Side-chain substitutions in a minibinder against a Mut7-C RNAse domain-containing protein

A phenylalanine on a loop marks the site examined here on the target, a Mut7-C RNAse domain-containing protein. Next to the loop runs a helix bearing acidic, basic and aliphatic side chains. All structures and changes in binding described here are computational predictions, not measurements.

Target sequence: MRERFVADSMLGTLAKWLRILGYDVLYFRQIRDEDLILTARKEGRILLTRDKELARKFENSLYIPYLSTKDQLRFVVKRFGLNADGFLSRCAIDNSPLERVPKEEVVGKVPEGVLERVDEFWRCPVCGRIYWRGTHVREMENWLRELGLI

Starting binder, 68 residues: GESLRERYQRLIERLEARTPENPLLGIAIYRLEEVVDDAAAFEATLEEMRRLFRANGYSEERFREYFD

Computed backbone of the complex, before any changes:
Amino acid sequence: MRERFVADSMLGTLAKWLRILGYDVLYFRQIRDEDLILTARKEGRILLTRDKELARKFENSLYIPYLSTKDQLRFVVKRFGLNADGFLSRCAIDNSPLERVPKEEVVGKVPEGVLERVDEFWRCPVCGRIYWRGTHVREMENWLRELGLI
Amino acid sequence: GESLRERYQRLIERLEARTPENPLLGIAIYRLEEVVDDAAAFEATLEEMRRLFRANGYSEERFREYFD
Repeated sequence: MRERFVADSMLGTLAKWLRILGYDVLYFRQIRDEDLILTARKEGRILLTRDKELARKFENSLYIPYLSTKDQLRFVVKRFGLNADGFLSRCAIDNSPLERVPKEEVVGKVPEGVLERVDEFWRCPVCGRIYWRGTHVREMENWLRELGLI
Repeated sequence: GESLRERYQRLIERLEARTPENPLLGIAIYRLEEVVDDAAAFEATLEEMRRLFRANGYSEERFREYFD
């Protein structure tokens, strides 16, 4: 079973990248420390935080000492032995599992040039966002390659 | 009348069905459970959740859809 996380408010970009790797990560724009711990405890989630005092209050947590997302991701990936097996399986925005969709269903919803080059599409069932391997995903793939995950 | 426990059960059913859309609903479930026997605490908790919703960008209309 894959690890599940909850990230404090300072780690929104990290949460998005972990979701791109396919991990279930809760993130709240604003939340009290007590509610963050409550969520982590009740749902069996690892709490990711930049706050040393918060990390001390809850044993199933990881203090993240890095400011850059790249270093944060490398640290978390190494600490928990994470992998990219779930790449493009989860919406970076909604944390919802993505569903594979036939090319026919995205006609008129993606640029025509994309339809000429790309055969695989995914969709978030909550927000309807369509994902495919393209230019914006290339940066994500470069990051994953630098981390040795692909 | 609907008792607090009945109201809580109704809210759980609605909230669990919508949790993927708004993870704050999980927090609401956990906190309201602790106060199902105390009407004043229950309403105070709902008001705190209203403020938490607003702080996270959810409209008053969205809040009422879940909790009315």

In the starting model, the binder's second helix lies across the site. Its Pro23 rests against target Leu26 and Phe28, Leu24 against Phe28, and Ile27 against Phe28, Ile31 and Asp35. Binder Tyr30 lies along target Leu38, Lys42 and Glu43, hydrogen bonding to the glutamate, while binder Arg31 forms a salt bridge with target Asp35 near the like-charged Arg32. From the third helix, Ala55 and Asn56 meet target Gln30, and Asn56 hydrogen bonds to the backbone of target Arg29 and Gln30. Each round modifies the best design so far, the incumbent, and is compared with it.

Round 1 introduces T19R/I29K, and the predicted effect is positive. Binder Thr19, in the first helix, has no lasting contact, whereas the longer, cationic arginine reaches target Glu43 to form a salt bridge. Position 29 stays off the interface. The new ion pair is the likelier cause, though the substitutions are not separated here, and both are carried forward.

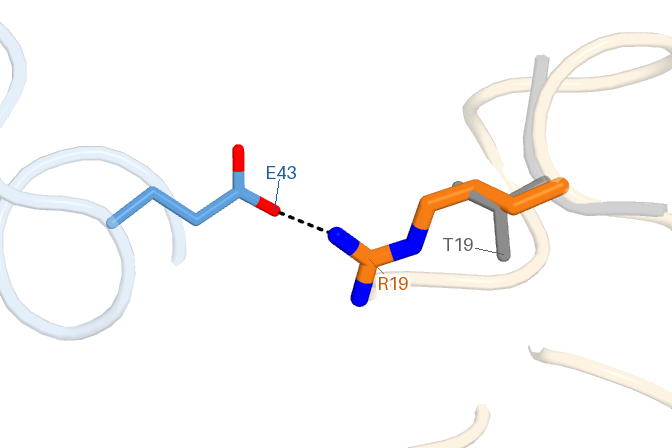
T19R beside target Glu43, with the old side chain in gray, the new one in orange and the target residue in blue. In every panel, a dashed line is a polar contact in that particular model; some don't hold up in repeat predictions, and the text doesn't count them.

In round 2, R19L/G26Q/E33Q is computed to be unfavorable. Leucine cannot maintain the salt bridge to target Glu43, which the new binder Gln26 only grazes, and binder Gln33 gives up a marginal contact with target Lys42. Small packing gains and losses occur elsewhere. Lost charge pairing plausibly contributes, and the incumbent stands.

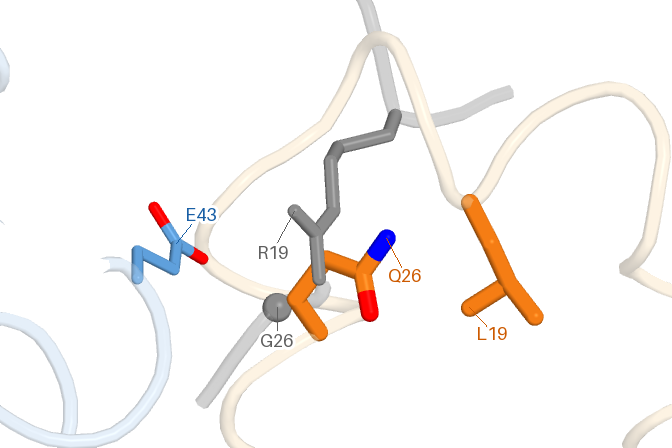
R19L and G26Q near target Glu43.

Round 3 tests I27V/R51E/L52F, which is expected to enhance affinity. In the binder's third helix, Leu52 only brushes target Gln30, but Phe52 settles against Phe28 and Ile31. The smaller binder Val27 releases Ile31 while retaining Phe28 and Asp35, and position 51 remains out of contact. Binder Tyr30 and Arg31 also gain packing along the target helix. Valine may leave room for the aromatic ring, and all three substitutions enter the incumbent.

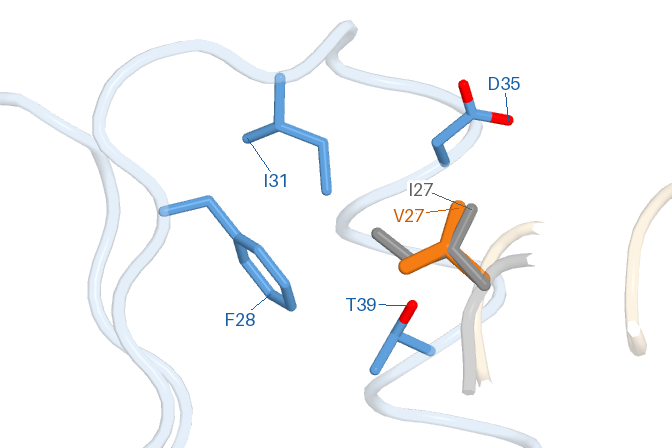
I27V among target Phe28, Ile31, Asp35 and Thr39.

Round 4 makes the single substitution R31Q, with a strongly negative predicted effect. Binder Arg31 pairs with target Asp35 and lies against Leu38, whereas the glutamine variant cannot be placed reliably on the target. A shorter, neutral side chain presumably sacrifices more at Asp35 than it gains by relieving repulsion from target Arg32.

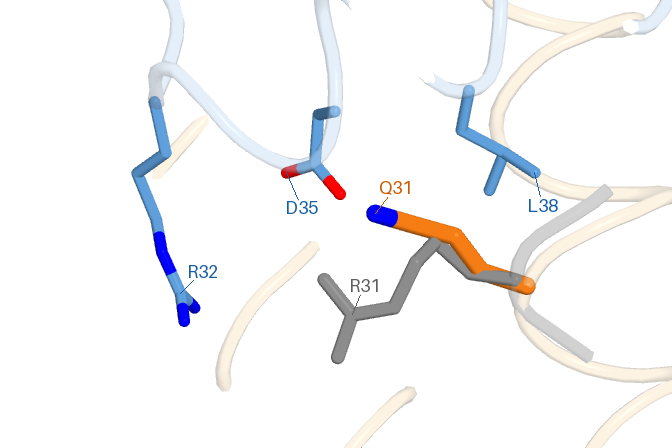
R31Q overlaid on the earlier design's pose, with target Arg32, Asp35 and Leu38.

F52E, in round 5, is computed to be highly unfavorable. The glutamate forms a salt bridge with target Arg32, but it also sits near the acidic Asp35, and the ring's contacts with Phe28 and Ile31 disappear. An added ion pair appears to be poor compensation for nonpolar packing at this position.

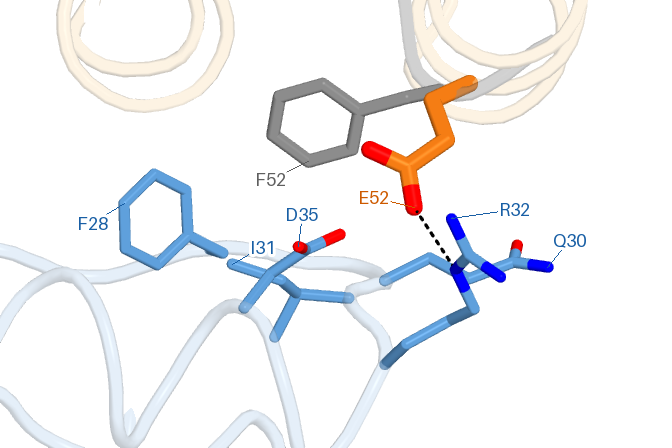
F52E with target Phe28, Gln30, Ile31, Arg32 and Asp35.

Round 6 combines P23Y/M49Q and is expected to reduce affinity sharply. In the incumbent, Pro23 fits against target Leu26 and Phe28, and Met49 of the third helix just reaches Asp35. The variant yields no dependable model of the complex. Tyrosine may crowd the loop, or glutamine may disturb the binder's own packing, but neither cause is isolated.

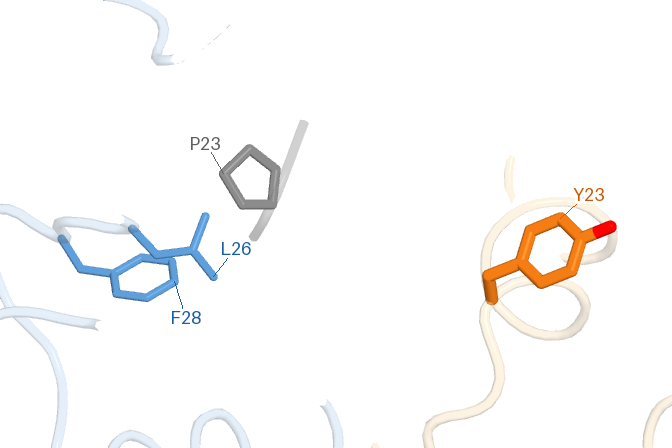
P23Y superimposed on the earlier design's pose beside target Leu26 and Phe28.

For A55I/N56L in round 7, the predicted effect is large and negative. Binder Ala55 and Asn56 normally meet the target loop at Arg29 and Gln30, and the variant's placement is uncertain. Leucine has no side-chain amide to hydrogen bond with that backbone, and isoleucine adds bulk beside it, so either could be responsible.

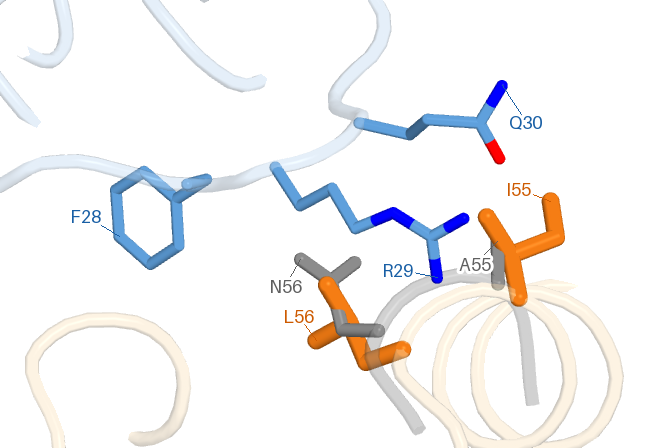
A55I/N56L laid onto the earlier design's pose, with target Phe28, Arg29 and Gln30.

Round 8 applies E33Q/F52L, which is computed to be unfavorable. Binder Glu33 forms a salt bridge with target Lys42 in the current incumbent, and glutamine leaves only a glancing contact. Leu52 loses target Phe28 and merely skims Ile31 and nearby residues. A bridge from binder Glu48 to target Arg32 also lapses, so the cost may combine charge and packing.

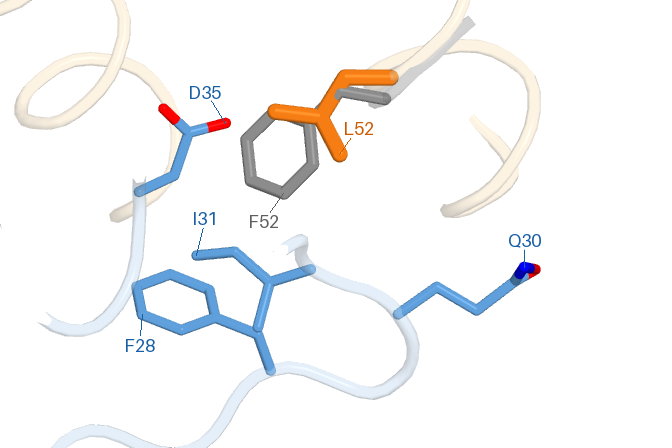
F52L with target Phe28, Gln30, Ile31 and Asp35.

In round 9, R31H is expected to reduce affinity greatly. Histidine still lies against target Asp35 and Leu38, but a hydrogen bond replaces the salt bridge. Binder Tyr30 also loses target Thr39, and binder Glu48 loses Arg32. Together with R31Q, this suggests that polarity alone is insufficient and that the position needs arginine's charge, its reach or both.

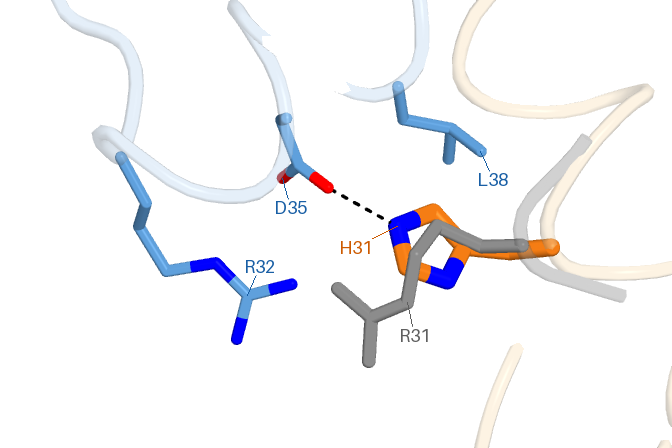
R31H next to target Arg32, Asp35 and Leu38.

Round 10 tries P23I/M49Y, and the predicted effect is strongly negative. No trustworthy arrangement emerges to show what replaces proline's contacts with target Leu26 and Phe28 or methionine's light touch on Asp35. The compact, rigid proline may suit this end of the second helix, although it has again changed together with Met49.

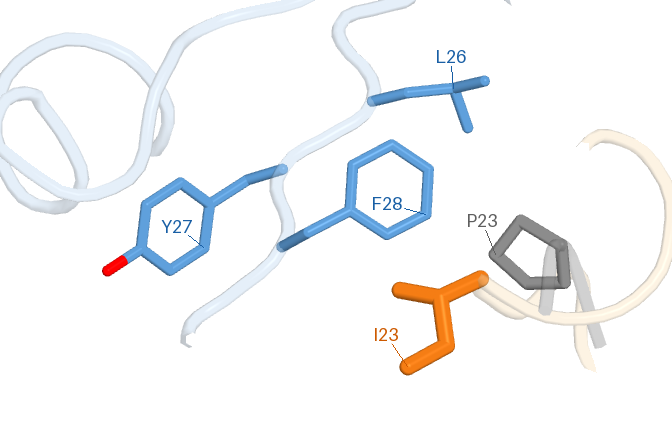
P23I beside target Leu26, Tyr27 and Phe28.

R19H/L24I/A55H, in round 11, is computed to be very unfavorable. Binder His19 loses the bridge to target Glu43, while Ile24 still meets Phe28 and His55 still meets Gln30. Binder Glu34 even gains contact with target Leu38. The missing bridge probably contributes, but the contacts do not fully explain so large a decline.

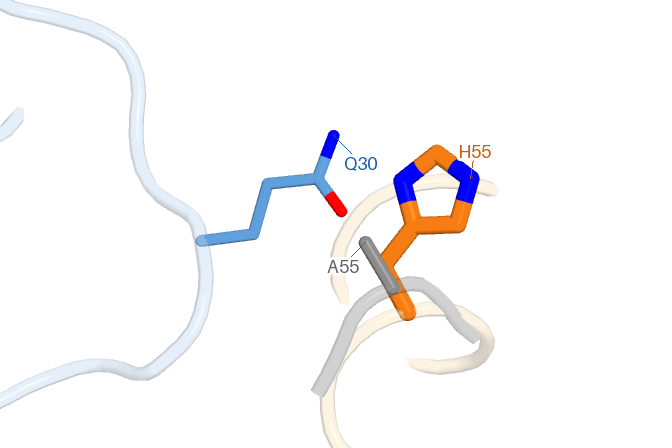
A55H next to target Gln30.

Round 12 introduces V27K/A55H, which is expected to reduce affinity substantially. Binder Val27 sits between target Phe28 and Asp35, Ala55 adjoins Gln30, and the variant has no well-defined position on the target. Lysine could in principle pair with Asp35, but its length and charge may be hard to accommodate mid-interface. Histidine may share the blame.

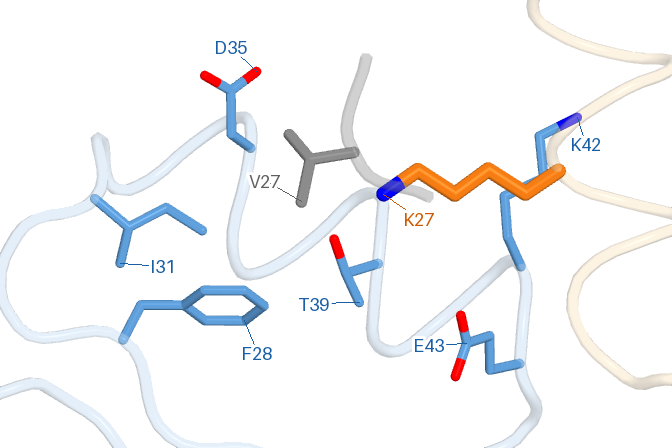
V27K overlaid on the earlier design's pose, with target residues including Phe28, Ile31 and Asp35.

In round 13, E13A/F52K/D68Q has a markedly negative predicted effect. Binder positions 13 and 68 make no stable target contact before or after. Lys52 exchanges packing on target Phe28 and Ile31 for a salt bridge with Asp35 near the like-charged Arg32, and binder Tyr30, Arg31 and Ala55 lose some packing. Both charges have now fared poorly at position 52, consistent with a need for nonpolar surface.

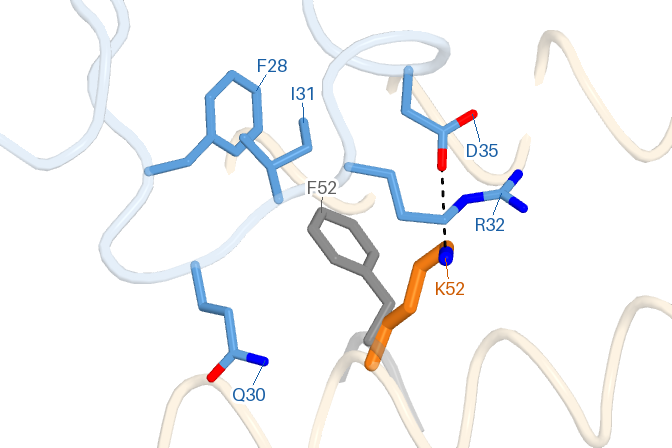
F52K among target Phe28, Gln30, Ile31, Arg32 and Asp35.

Round 14 tests Q9R alone, and it is computed to be favorable. Neither glutamine nor arginine at this first-helix position holds a contact with the target, so the interface offers no direct explanation. Longer-range electrostatics or an effect on the binder's helix is possible. Arg9 joins the incumbent.

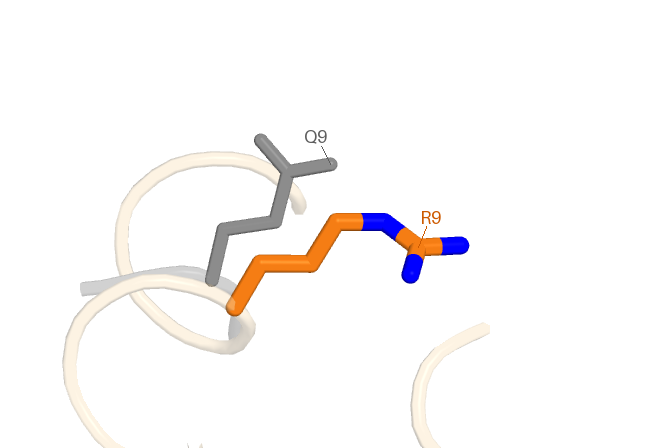
Q9R on the binder, with no target residue near enough to be drawn.

With R31K/E34K/N56W in round 15, the predicted effect is severely negative. The substitutions replace the arginine paired with target Asp35, a glutamate that now rests on Leu38, and the asparagine bonded to the loop backbone. The resulting complex cannot be modelled with confidence. Lysine preserves the charge at binder position 31, but the accompanying changes obscure whether it could serve there.

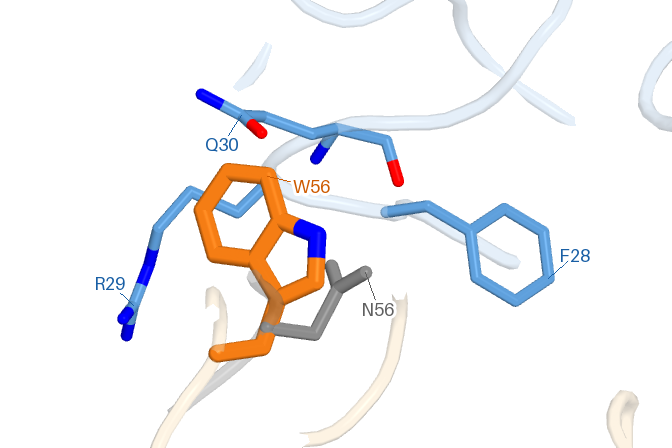
N56W placed on the earlier design's pose near target Phe28, Arg29 and Gln30.

Round 16 makes R19I/F52L, which is expected to reduce affinity. Binder Ile19 loses target Glu43, and Leu52 keeps Ile31 but no longer reaches Phe28. The bridge from binder Glu33 to target Lys42 and the packing of binder Arg31 on Asp35 also go. As in round 8, the decline is milder than in variants with a charge at position 52, suggesting that leucine partly stands in for the ring.

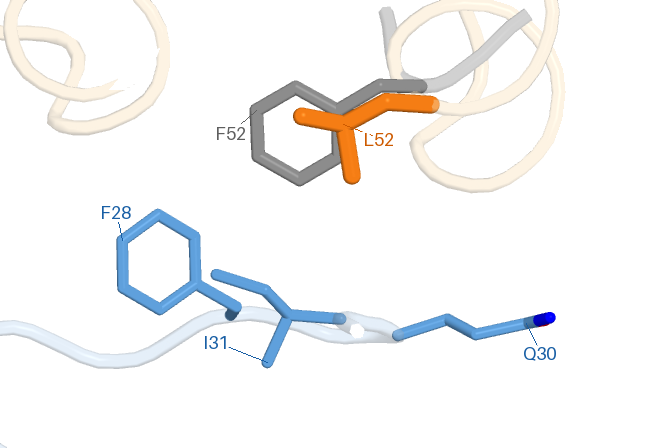
F52L beside target Phe28, Gln30 and Ile31.

In round 17, R19K is computed to be essentially neutral. Lysine preserves the salt bridge with target Glu43 and lacks arginine's close approach to the like-charged target Arg4. A positive charge on a long side chain thus seems to matter more than the particular group carrying it. The incumbent keeps Arg19.

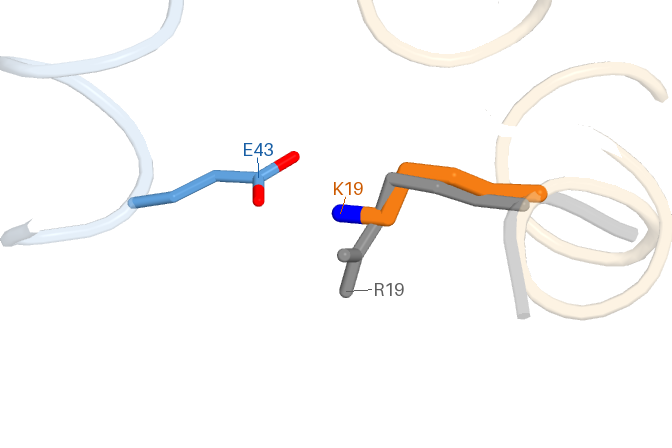
R19K near target Glu43.

Round 18 applies R19Q/L24A/E33H, with a strongly negative predicted effect. Binder Gln19 and His33 lose the salt bridges to target Glu43 and Lys42, respectively, and the short Ala24 scarcely reaches Phe28. Weakening contact with the helix and the loop at once may account for the size of the decline.

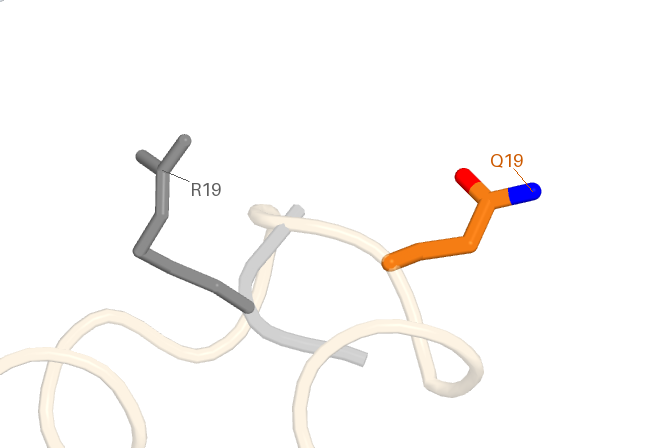
R19Q with the old binder laid onto the new pose and no target residue close enough to be drawn.

The best design overall is the incumbent from round 14, which carries Q9R/T19R/I27V/I29K/R51E/L52F. It is computed to be far more favorable than the starting binder, and its interface is modelled with confidence.

Final sequence: GESLRERYRRLIERLEARRPENPLLGVAKYRLEEVVDDAAAFEATLEEMREFFRANGYSEERFREYFD

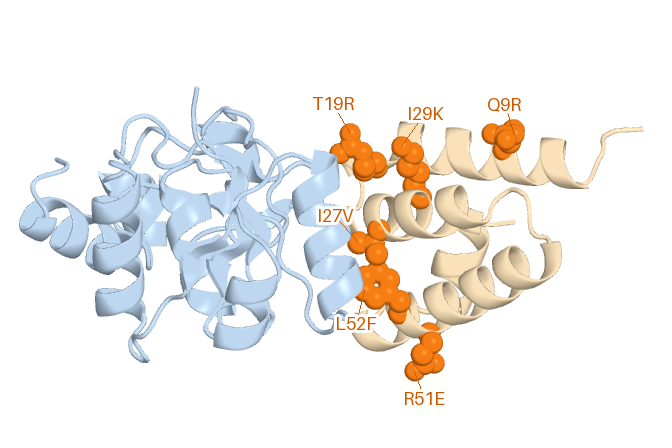
The whole final complex, with the target in pale blue, the binder in pale orange and the side chains that differ from the start as orange spheres.

The predictions favor a binder that covers target Phe28 and its neighbors Leu26 and Ile31 with nonpolar side chains: proline at binder position 23, leucine at 24, a compact aliphatic residue at 27 and phenylalanine at 52. Along the target helix they favor complementary charges, with binder Arg31 facing Asp35, arginine or lysine at 19 facing Glu43, and probably Glu33 facing Lys42. Binder Tyr30 spans this helix but is never varied, and Ala55 and Asn56 supply a small side chain and a backbone-binding amide at the loop. Single substitutions inform the preferences at 19, 31 and 52, while those at other interface positions rest on combined changes. Arg9 is favored without an evident contact.

The same predictions argue against a charge at binder position 52, even one that makes a salt bridge, and against shorter, neutral replacements for Arg31. More tentatively, they disfavor uncharged residues at 19, lysine at 27, and bulkier side chains at 23, 55 and 56, where the binder lies against the target loop.